# Side-chain substitutions in a minibinder against PcrA helicase

A methionine, flanked by aromatic rings and other nonpolar side chains, lies at the heart of a helical site on the ATP-dependent DNA helicase PcrA from Ligilactobacillus equi. A 69-residue minibinder meets this site with its second and third helices. All structures and binding outcomes described here are computed, and none comes from an assay.

Target sequence, possibly one domain of the protein: MEKDTREYKIVYKDYDEYFEQKVEKLYRLLGDDVRDDVKELLDEQTRYMHHLMYKSIEQQVRIDNLLEVNQKLHDCLKEKNEESEKFANKYDELEKDNKNFHKEIHSFINKYLNDIDNDDYFEL

Starting binder sequence: MSLKELVKELAEKIKNADGDPEELFEALFDAIEKVIKYLKENNPDFPENADDLYEAIKELTEAFEEAGQ

The predicted pose of the binder on its target:
């Protein structure tokens, strides 16, 4: 599940205003009579910084989405592990029931054979 | 404090802002502002001779790029 791009745009708007204020302050400090190559360097660097700010925000949104997906996957694994444990317990229970059933059958057969030996004398 | 020492200190501050983009941008803007103020107060040839500012900006932005990796 991805985050809404409206949230992403709101973040950009706040950073645009911050960035503009910082750049304006730098140019006020420089004044109008600074060498053109310094102005060009600063323009180039501030535009590069602005670009990196947008890329950083995009990467942050992507990271947040991946963390959410990762958490949902961990929750799903937890559910499957619990379900697997329930099946293992149910298998163990059936195995015990089966062993008890075999014990009861063997006990019945042994008791029947003993009764047959005794009952041969009894009837009559 | 010399300009060279100031720029070195500010570059280290930028590198130490690693991992937080907002701190990184703030550190770079603050560093450039401080160099400009230093030159206005201490260099009578500034702004007519802006070579020191040009080189300081390059050094600070290199530190910024290194910190952003």

Each trial alters the baseline, meaning the best binder so far. Substitutions are always in the binder.

## Trial 1: alanine 50 to isoleucine, glutamate 65 to tryptophan

With Ile50 and Trp65, predicted association deteriorates sharply. In helix 3 of the baseline, Ala50 grazes target Val34, Arg35 and Val38, while Glu65 rests on target Tyr48. The variant cannot be placed reliably, so neither bulkier side chain can be singled out.

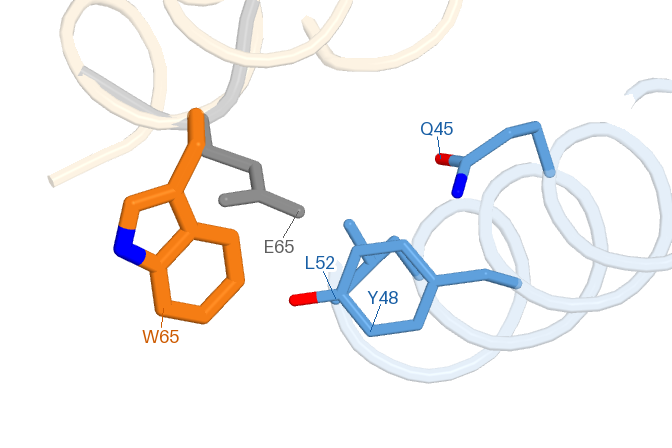
Glutamate 65 (gray) to tryptophan (orange), overlaid on the earlier pose, with target Gln45, Tyr48 and Leu52 in blue. These views use one predicted model apiece and draw its polar contacts as dashes; a bond that most other predictions lack is treated as absent in the text.

## Trial 2: aspartate 51 to proline

If Pro51 were introduced, predicted binding would be severely compromised. Asp51 forms a salt bridge with target Arg35, whereas the variant finds no dependable pose. Proline lacks a backbone amide hydrogen and may distort helix 3.

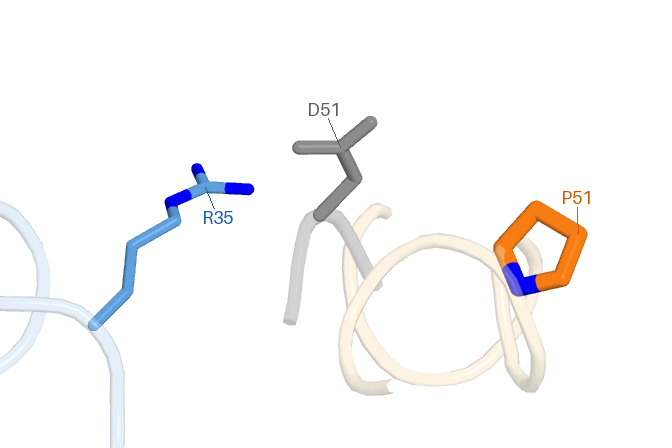
Aspartate 51 to proline, overlaid on the earlier pose beside target Arg35.

## Trial 3: isoleucine 36 to proline, glutamate 65 to proline

Provided both prolines are present, the binder's hold is expected to loosen greatly. Ile36 in helix 2 ordinarily covers target Leu29 and Leu30, and Glu65 meets target Tyr48. No convincing complex emerges, plausibly because both binding helices now carry a helix breaker.

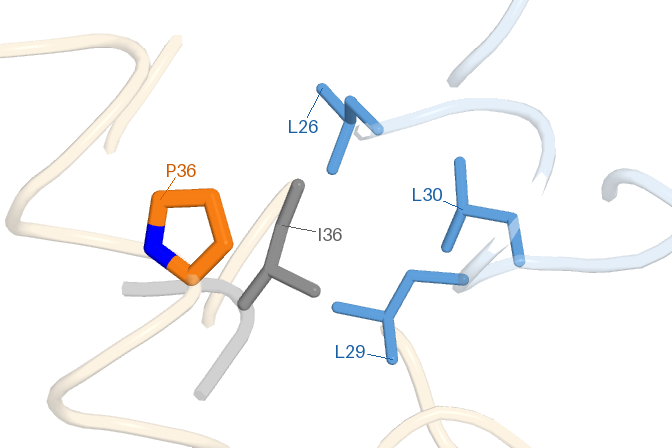
Isoleucine 36 to proline, with target Leu26, Leu29 and Leu30.

## Trial 4: aspartate 51 to glutamate, glutamate 65 to asparagine

It seems that Glu51 and Asn65 together are inconsequential for predicted binding, and the baseline stands. Glu51 gives up the salt bridge to target Arg35, and Asn65 only brushes target Tyr48. The bridge thus appears dispensable, which supports a backbone explanation for the result with Pro51.

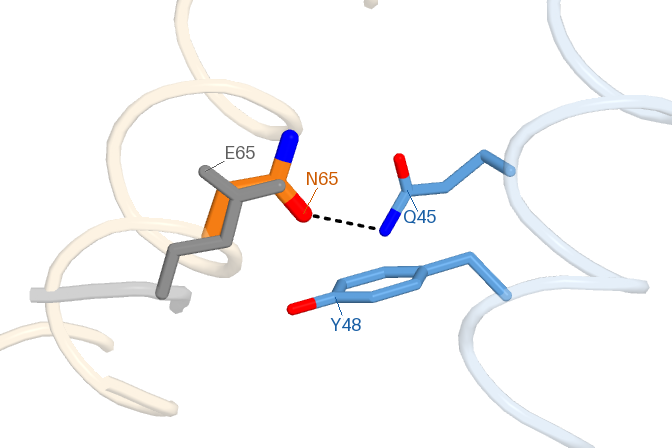
Glutamate 65 to asparagine, with target Gln45 and Tyr48.

## Trial 5: glutamate 65 to arginine

In the model, Arg65 renders the binder stickier toward the target, and it enters the baseline. Like glutamate, arginine lies against target Tyr48, but it also hydrogen-bonds to that residue. A long aliphatic stem ending in hydrogen-bond donors probably suits this partly aromatic, partly polar edge of the site.

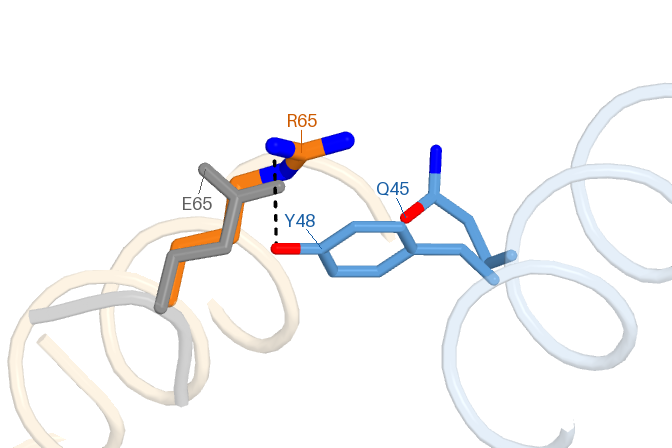
Glutamate 65 to arginine, with target Gln45 and Tyr48.

## Trial 6: tyrosine 54 to phenylalanine, arginine 65 to isoleucine

With Phe54 and Ile65, modelled association weakens greatly. In helix 3, Phe54 keeps tyrosine's contacts with target Val38 and Leu41 but loses target Asp37. Ile65 still touches target Tyr48, without the hydrogen bond. Both substitutions strip away polar groups, and either loss could matter.

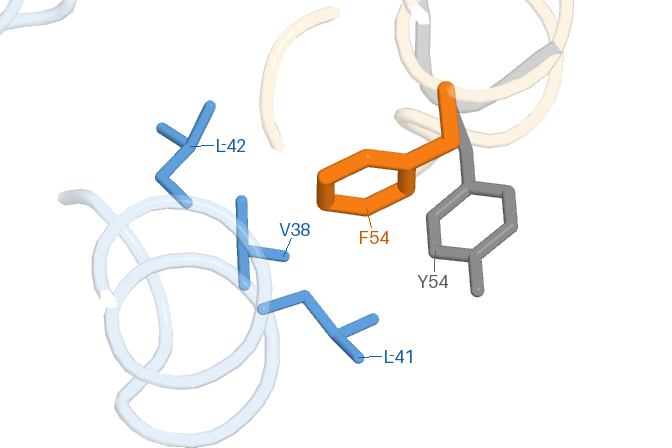
Tyrosine 54 to phenylalanine, with the old binder overlaid on the new pose beside target Val38, Leu41 and Leu42.

## Trial 7: phenylalanine 25 to tyrosine, isoleucine 57 to asparagine

If Tyr25 and Asn57 were adopted, predicted binding would suffer. The ring at position 25, in helix 2, trades target Leu52 for Phe19 while keeping target Met49 and Met53. Asn57, in helix 3, stays against target Leu41. Adding polar groups to these greasy surfaces may outweigh a new hydrogen bond from binder Thr61 to target Gln45.

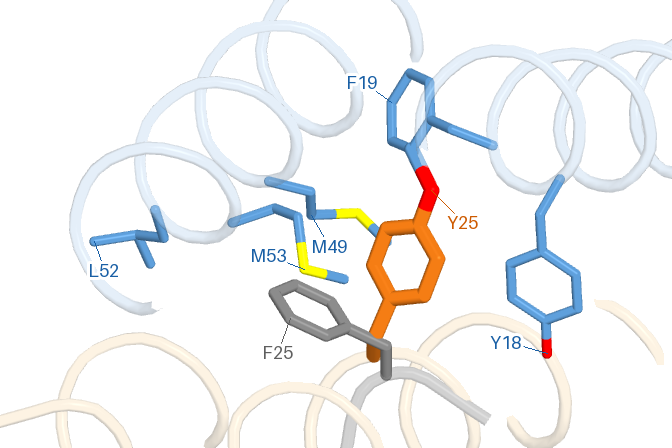
Phenylalanine 25 to tyrosine, with target Phe19, Met49, Leu52 and Met53.

## Trial 8: phenylalanine 25 to valine, leucine 53 to tryptophan

Placed in the baseline, Val25 and Trp53 seem highly unfavorable to computed binding. Val25 touches target Phe19 and Met53 but releases Met49 and Leu52. Trp53 reaches target Leu41 and Leu42 instead of Val38, which binder Tyr54 also loses. The large indole may displace helix 3, although its effect is not isolated.

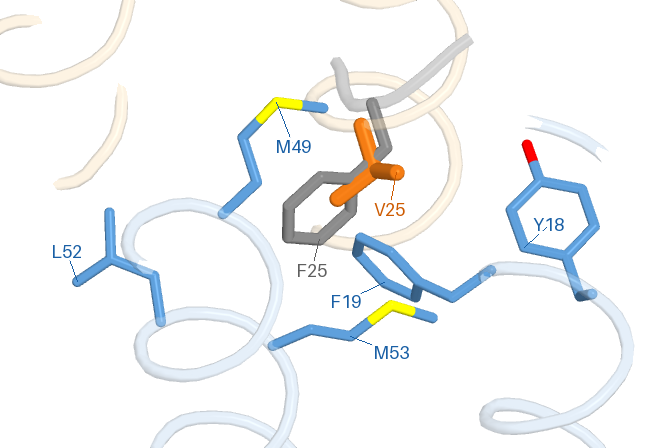
Phenylalanine 25 to valine, with target Phe19, Met49, Leu52 and Met53.

## Trial 9: lysine 40 to arginine

As modelled, Arg40 makes the binder no more or less sticky, so lysine stays. Lys40 in helix 2 hydrogen-bonds to the backbone of target Leu29, and arginine adds a bond to that of Leu30. Competition from water may leave the extra bond worth little.

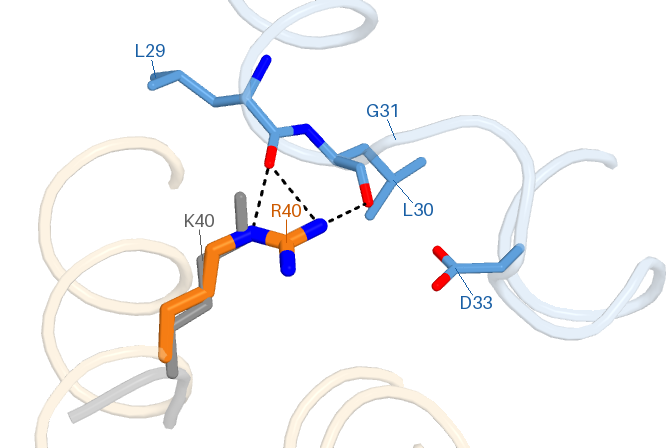
Lysine 40 to arginine, with target Leu29, Leu30, Gly31 and Asp33.

## Trial 10: glutamate 33 to tyrosine

With Tyr33, predicted association seems to hold, and the baseline is unchanged. This helix 2 position still lies against target Lys25, Leu26 and Leu29 but loses its salt bridge to Lys25. Packing by the ring may compensate for the missing charge.

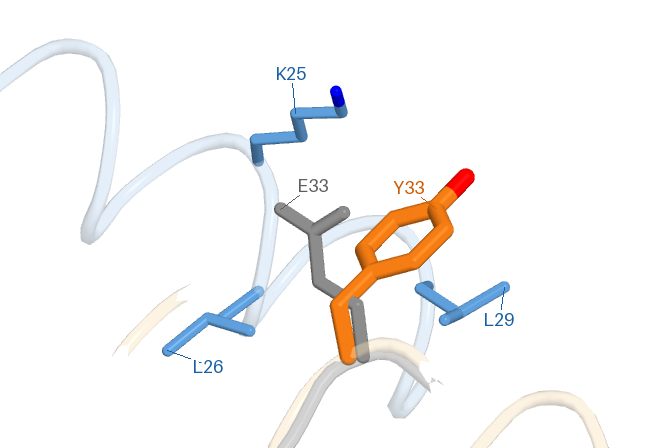
Glutamate 33 to tyrosine, with target Lys25, Leu26 and Leu29.

## Trial 11: phenylalanine 25 to tyrosine, tyrosine 54 to tryptophan

If Tyr25 and Trp54 were installed, computed binding would be badly compromised. The original rings cover the patches around target Met49 and Val38, respectively. The variant has no trustworthy placement, so contacts cannot show whether the added hydroxyl or the larger ring is responsible.

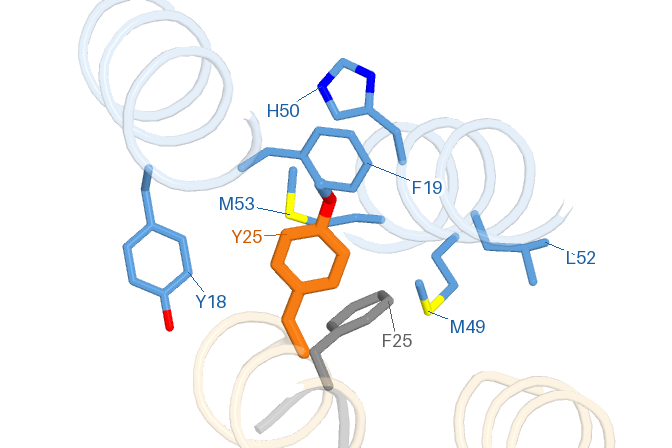
Phenylalanine 25 to tyrosine, with target Tyr18, Phe19, Met49 and Met53.

## Trial 12: glutamate 26 to isoleucine, tyrosine 54 to histidine

Provided Ile26 and His54 are present, the binder's grip is predicted to loosen. Glu26 in helix 2 hydrogen-bonds to target Tyr18 and pairs with target Lys22, whereas isoleucine merely leans on Tyr18. His54 keeps tyrosine's partners. The lost polar bonds are a plausible cause, even though binder Asp30 takes over the salt bridge, but histidine may contribute.

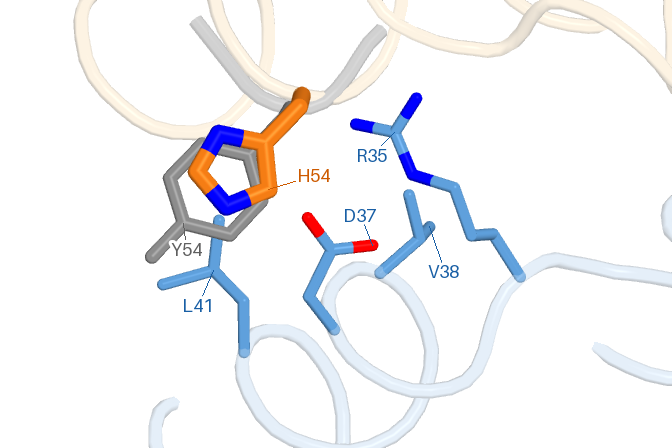
Tyrosine 54 to histidine, with target Asp37, Val38 and Leu41.

## Trial 13: glutamate 33 to threonine, alanine 50 to proline

It seems that Thr33 and Pro50 are strongly unfavorable to predicted binding. No reliable pose remains. Threonine cannot reproduce the salt bridge to target Lys25 and is a poor helix former, while proline may disturb helix 3 beside the target loop carrying Val34 and Arg35.

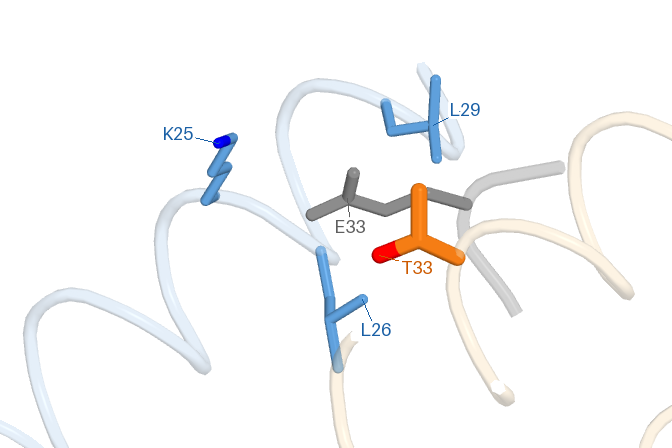
Glutamate 33 to threonine, with target Lys25, Leu26 and Leu29.

## Trial 14: glutamate 33 to phenylalanine, phenylalanine 64 to methionine

In the prediction, Phe33 and Met64 render the binder less sticky. Phe33 loses target Leu26 and the salt bridge to target Lys25. Met64, in helix 3, keeps target Met49 but exchanges Leu52 for Tyr48. Because tyrosine is tolerated at 33, removal of the ring at 64 is the likelier cause, though it is not tested alone.

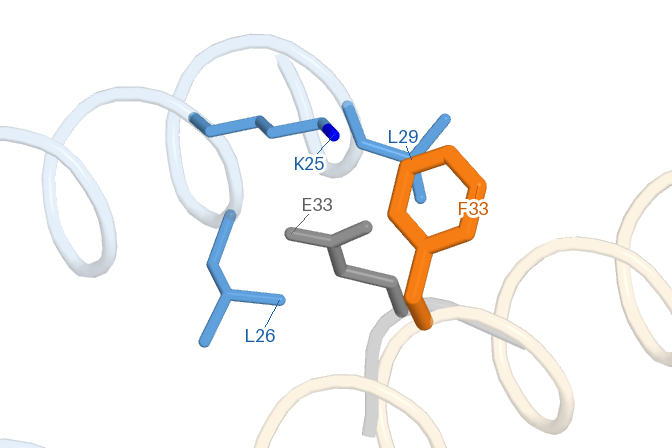
Glutamate 33 to phenylalanine, with target Lys25, Leu26 and Leu29.

## Trial 15: proline 21 to leucine, alanine 50 to glutamine

With Leu21 and Gln50, computed association improves, and both join the baseline. Pro21, early in helix 2, scarcely reaches target Ser56, whereas leucine settles on target Leu52. Gln50 replaces alanine's glancing contacts with hydrogen bonds to the backbone of target Asp33 and Arg35, and lies along Val34 and Arg35. An amide is well suited to a loop's free backbone groups, but either substitution could supply the gain.

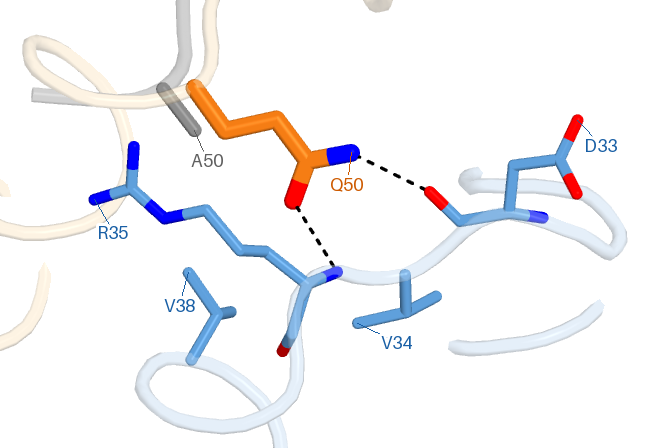
Alanine 50 to glutamine, with target Asp33, Val34, Arg35 and Val38.

## Trial 16: isoleucine 57 to leucine

If Leu57 were used, predicted binding would be essentially untouched, so isoleucine remains. Both isomers contact target Leu41 and Leu42, suggesting that this nonpolar patch is indifferent to where the side chain branches.

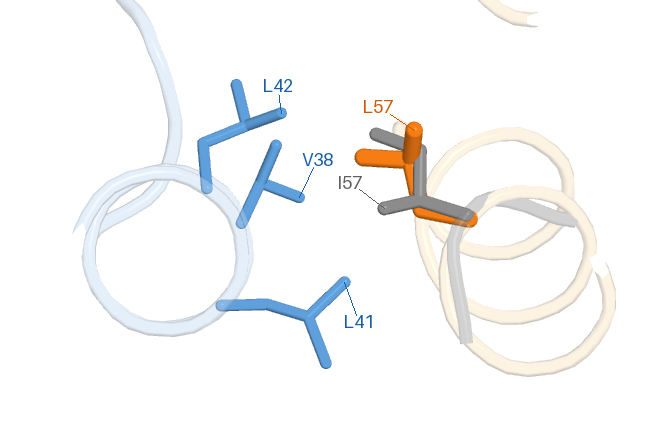
Isoleucine 57 to leucine, with target Val38, Leu41 and Leu42.

## Trial 17: leucine 21 to proline, arginine 65 to glutamine

Provided Pro21 and Gln65 are present, the modelled hold slackens considerably. Proline meets target Met49 and Met53 instead of Leu52. In this baseline Arg65 hydrogen-bonds to target Gln45 and rests on Tyr48, and glutamine preserves both contacts. Binder Phe25 loses target Tyr18 and Met53, and binder Glu26 loses its salt bridge. Helix 2 may therefore shift, although the missing charge at 65 could also count.

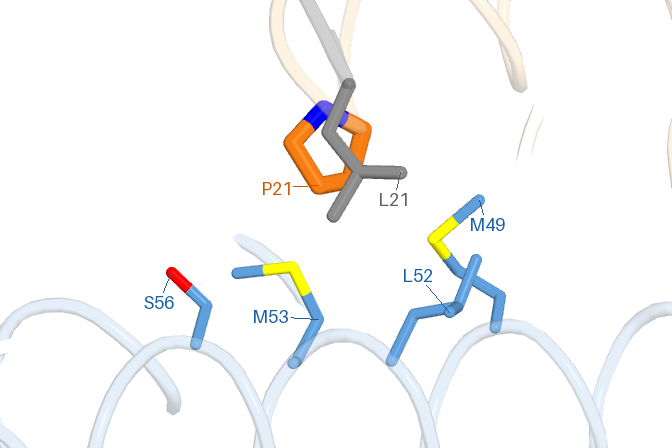
Leucine 21 to proline, with target Met49, Leu52, Met53 and Ser56.

## Trial 18: phenylalanine 25 to alanine, leucine 28 to tryptophan

It seems that Ala25 and Trp28 are favorable to predicted binding, and both are carried forward. Alanine only skims target Tyr18, Phe19, Met49 and Met53, which phenylalanine covers. One turn along helix 2, Trp28 keeps leucine's contacts with target Gln45 and Met49 and adds Leu42 and Thr46. Binder Leu21 and Glu22 now reach target Met53. Shrinking one side chain may let the helix seat the other, larger one, but the contributions cannot be separated.

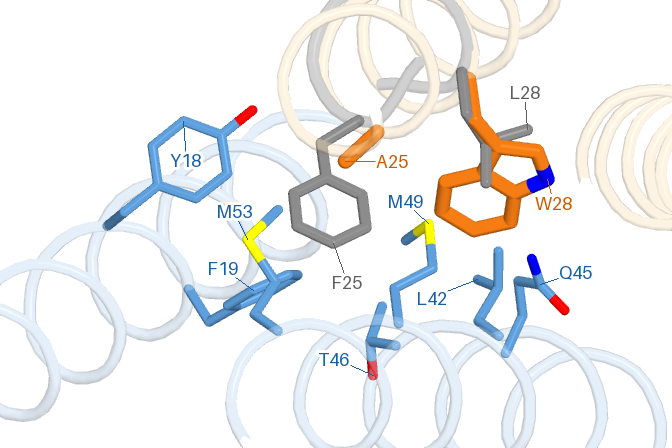
Phenylalanine 25 to alanine and leucine 28 to tryptophan, with target Phe19, Leu42, Gln45, Thr46, Met49 and Met53.

## Trial 19: glutamate 26 to tryptophan, phenylalanine 29 to methionine

As computed, Trp26 and Met29 leave the binder less sticky. Tryptophan touches target Tyr18 and Lys22 without glutamate's hydrogen bonds or salt bridge. Met29, also in helix 2, retains target Phe19, Lys22 and Met49 but loses Tyr18, Val23 and Thr46. Poorer polar pairing and the absence of a broad, rigid ring at 29 may both contribute.

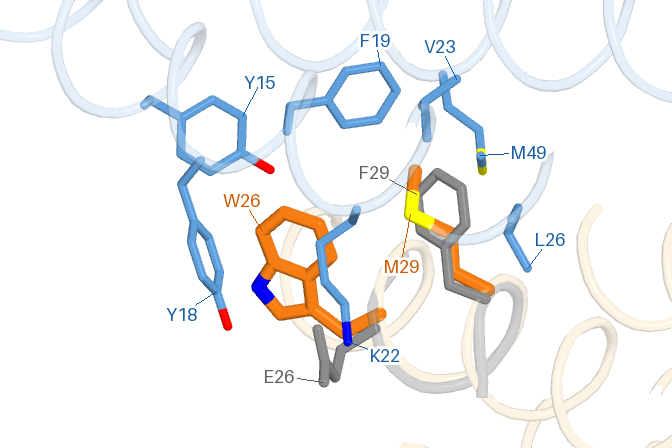
Glutamate 26 to tryptophan and phenylalanine 29 to methionine, with target Tyr18, Phe19, Lys22, Val23 and Met49.

## The resulting design

The best design is that of trial 18, which carries Leu21, Ala25, Trp28, Gln50 and Arg65. It is predicted to bind far better than the starting binder, and its interface is modelled with confidence.

Final binder sequence: MSLKELVKELAEKIKNADGDLEELAEAWFDAIEKVIKYLKENNPDFPENQDDLYEAIKELTEAFREAGQ

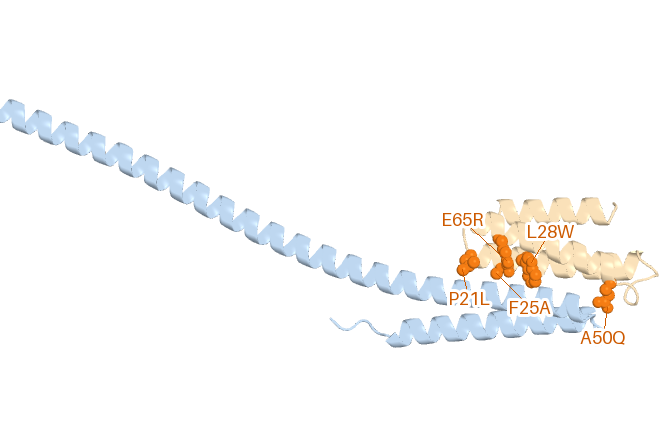
The final complex, with the target in pale blue, the binder in pale orange and side chains that differ from the start as orange spheres.

## What the target asks of a binder

The predictions favor a nonpolar core around target Met49, built from binder Trp28, Phe29 and Phe64, with Leu21 beside it and a small residue at 25 when Trp28 is present. Aliphatic side chains at binder positions 32, 36, 53 and 57 extend this core over the target's leucines and Val38.

Around the core, they favor side chains with polar tips: binder Glu26 for target Tyr18 and Lys22, binder Gln50 for the target's loop backbone, and binder Arg65 for target Gln45 and Tyr48. Only Arg65 shows its predicted benefit as a single substitution. There is some latitude at binder positions 33, 40 and 57, which accept tyrosine, arginine and leucine, respectively.

The predictions disfavor introducing proline into either binding helix. They also argue against nonpolar replacements for binder Glu26 or Arg65, a polar residue at 57, and exchanging binder Phe29, Tyr54 or Phe64, although these cautions all rest on paired substitutions.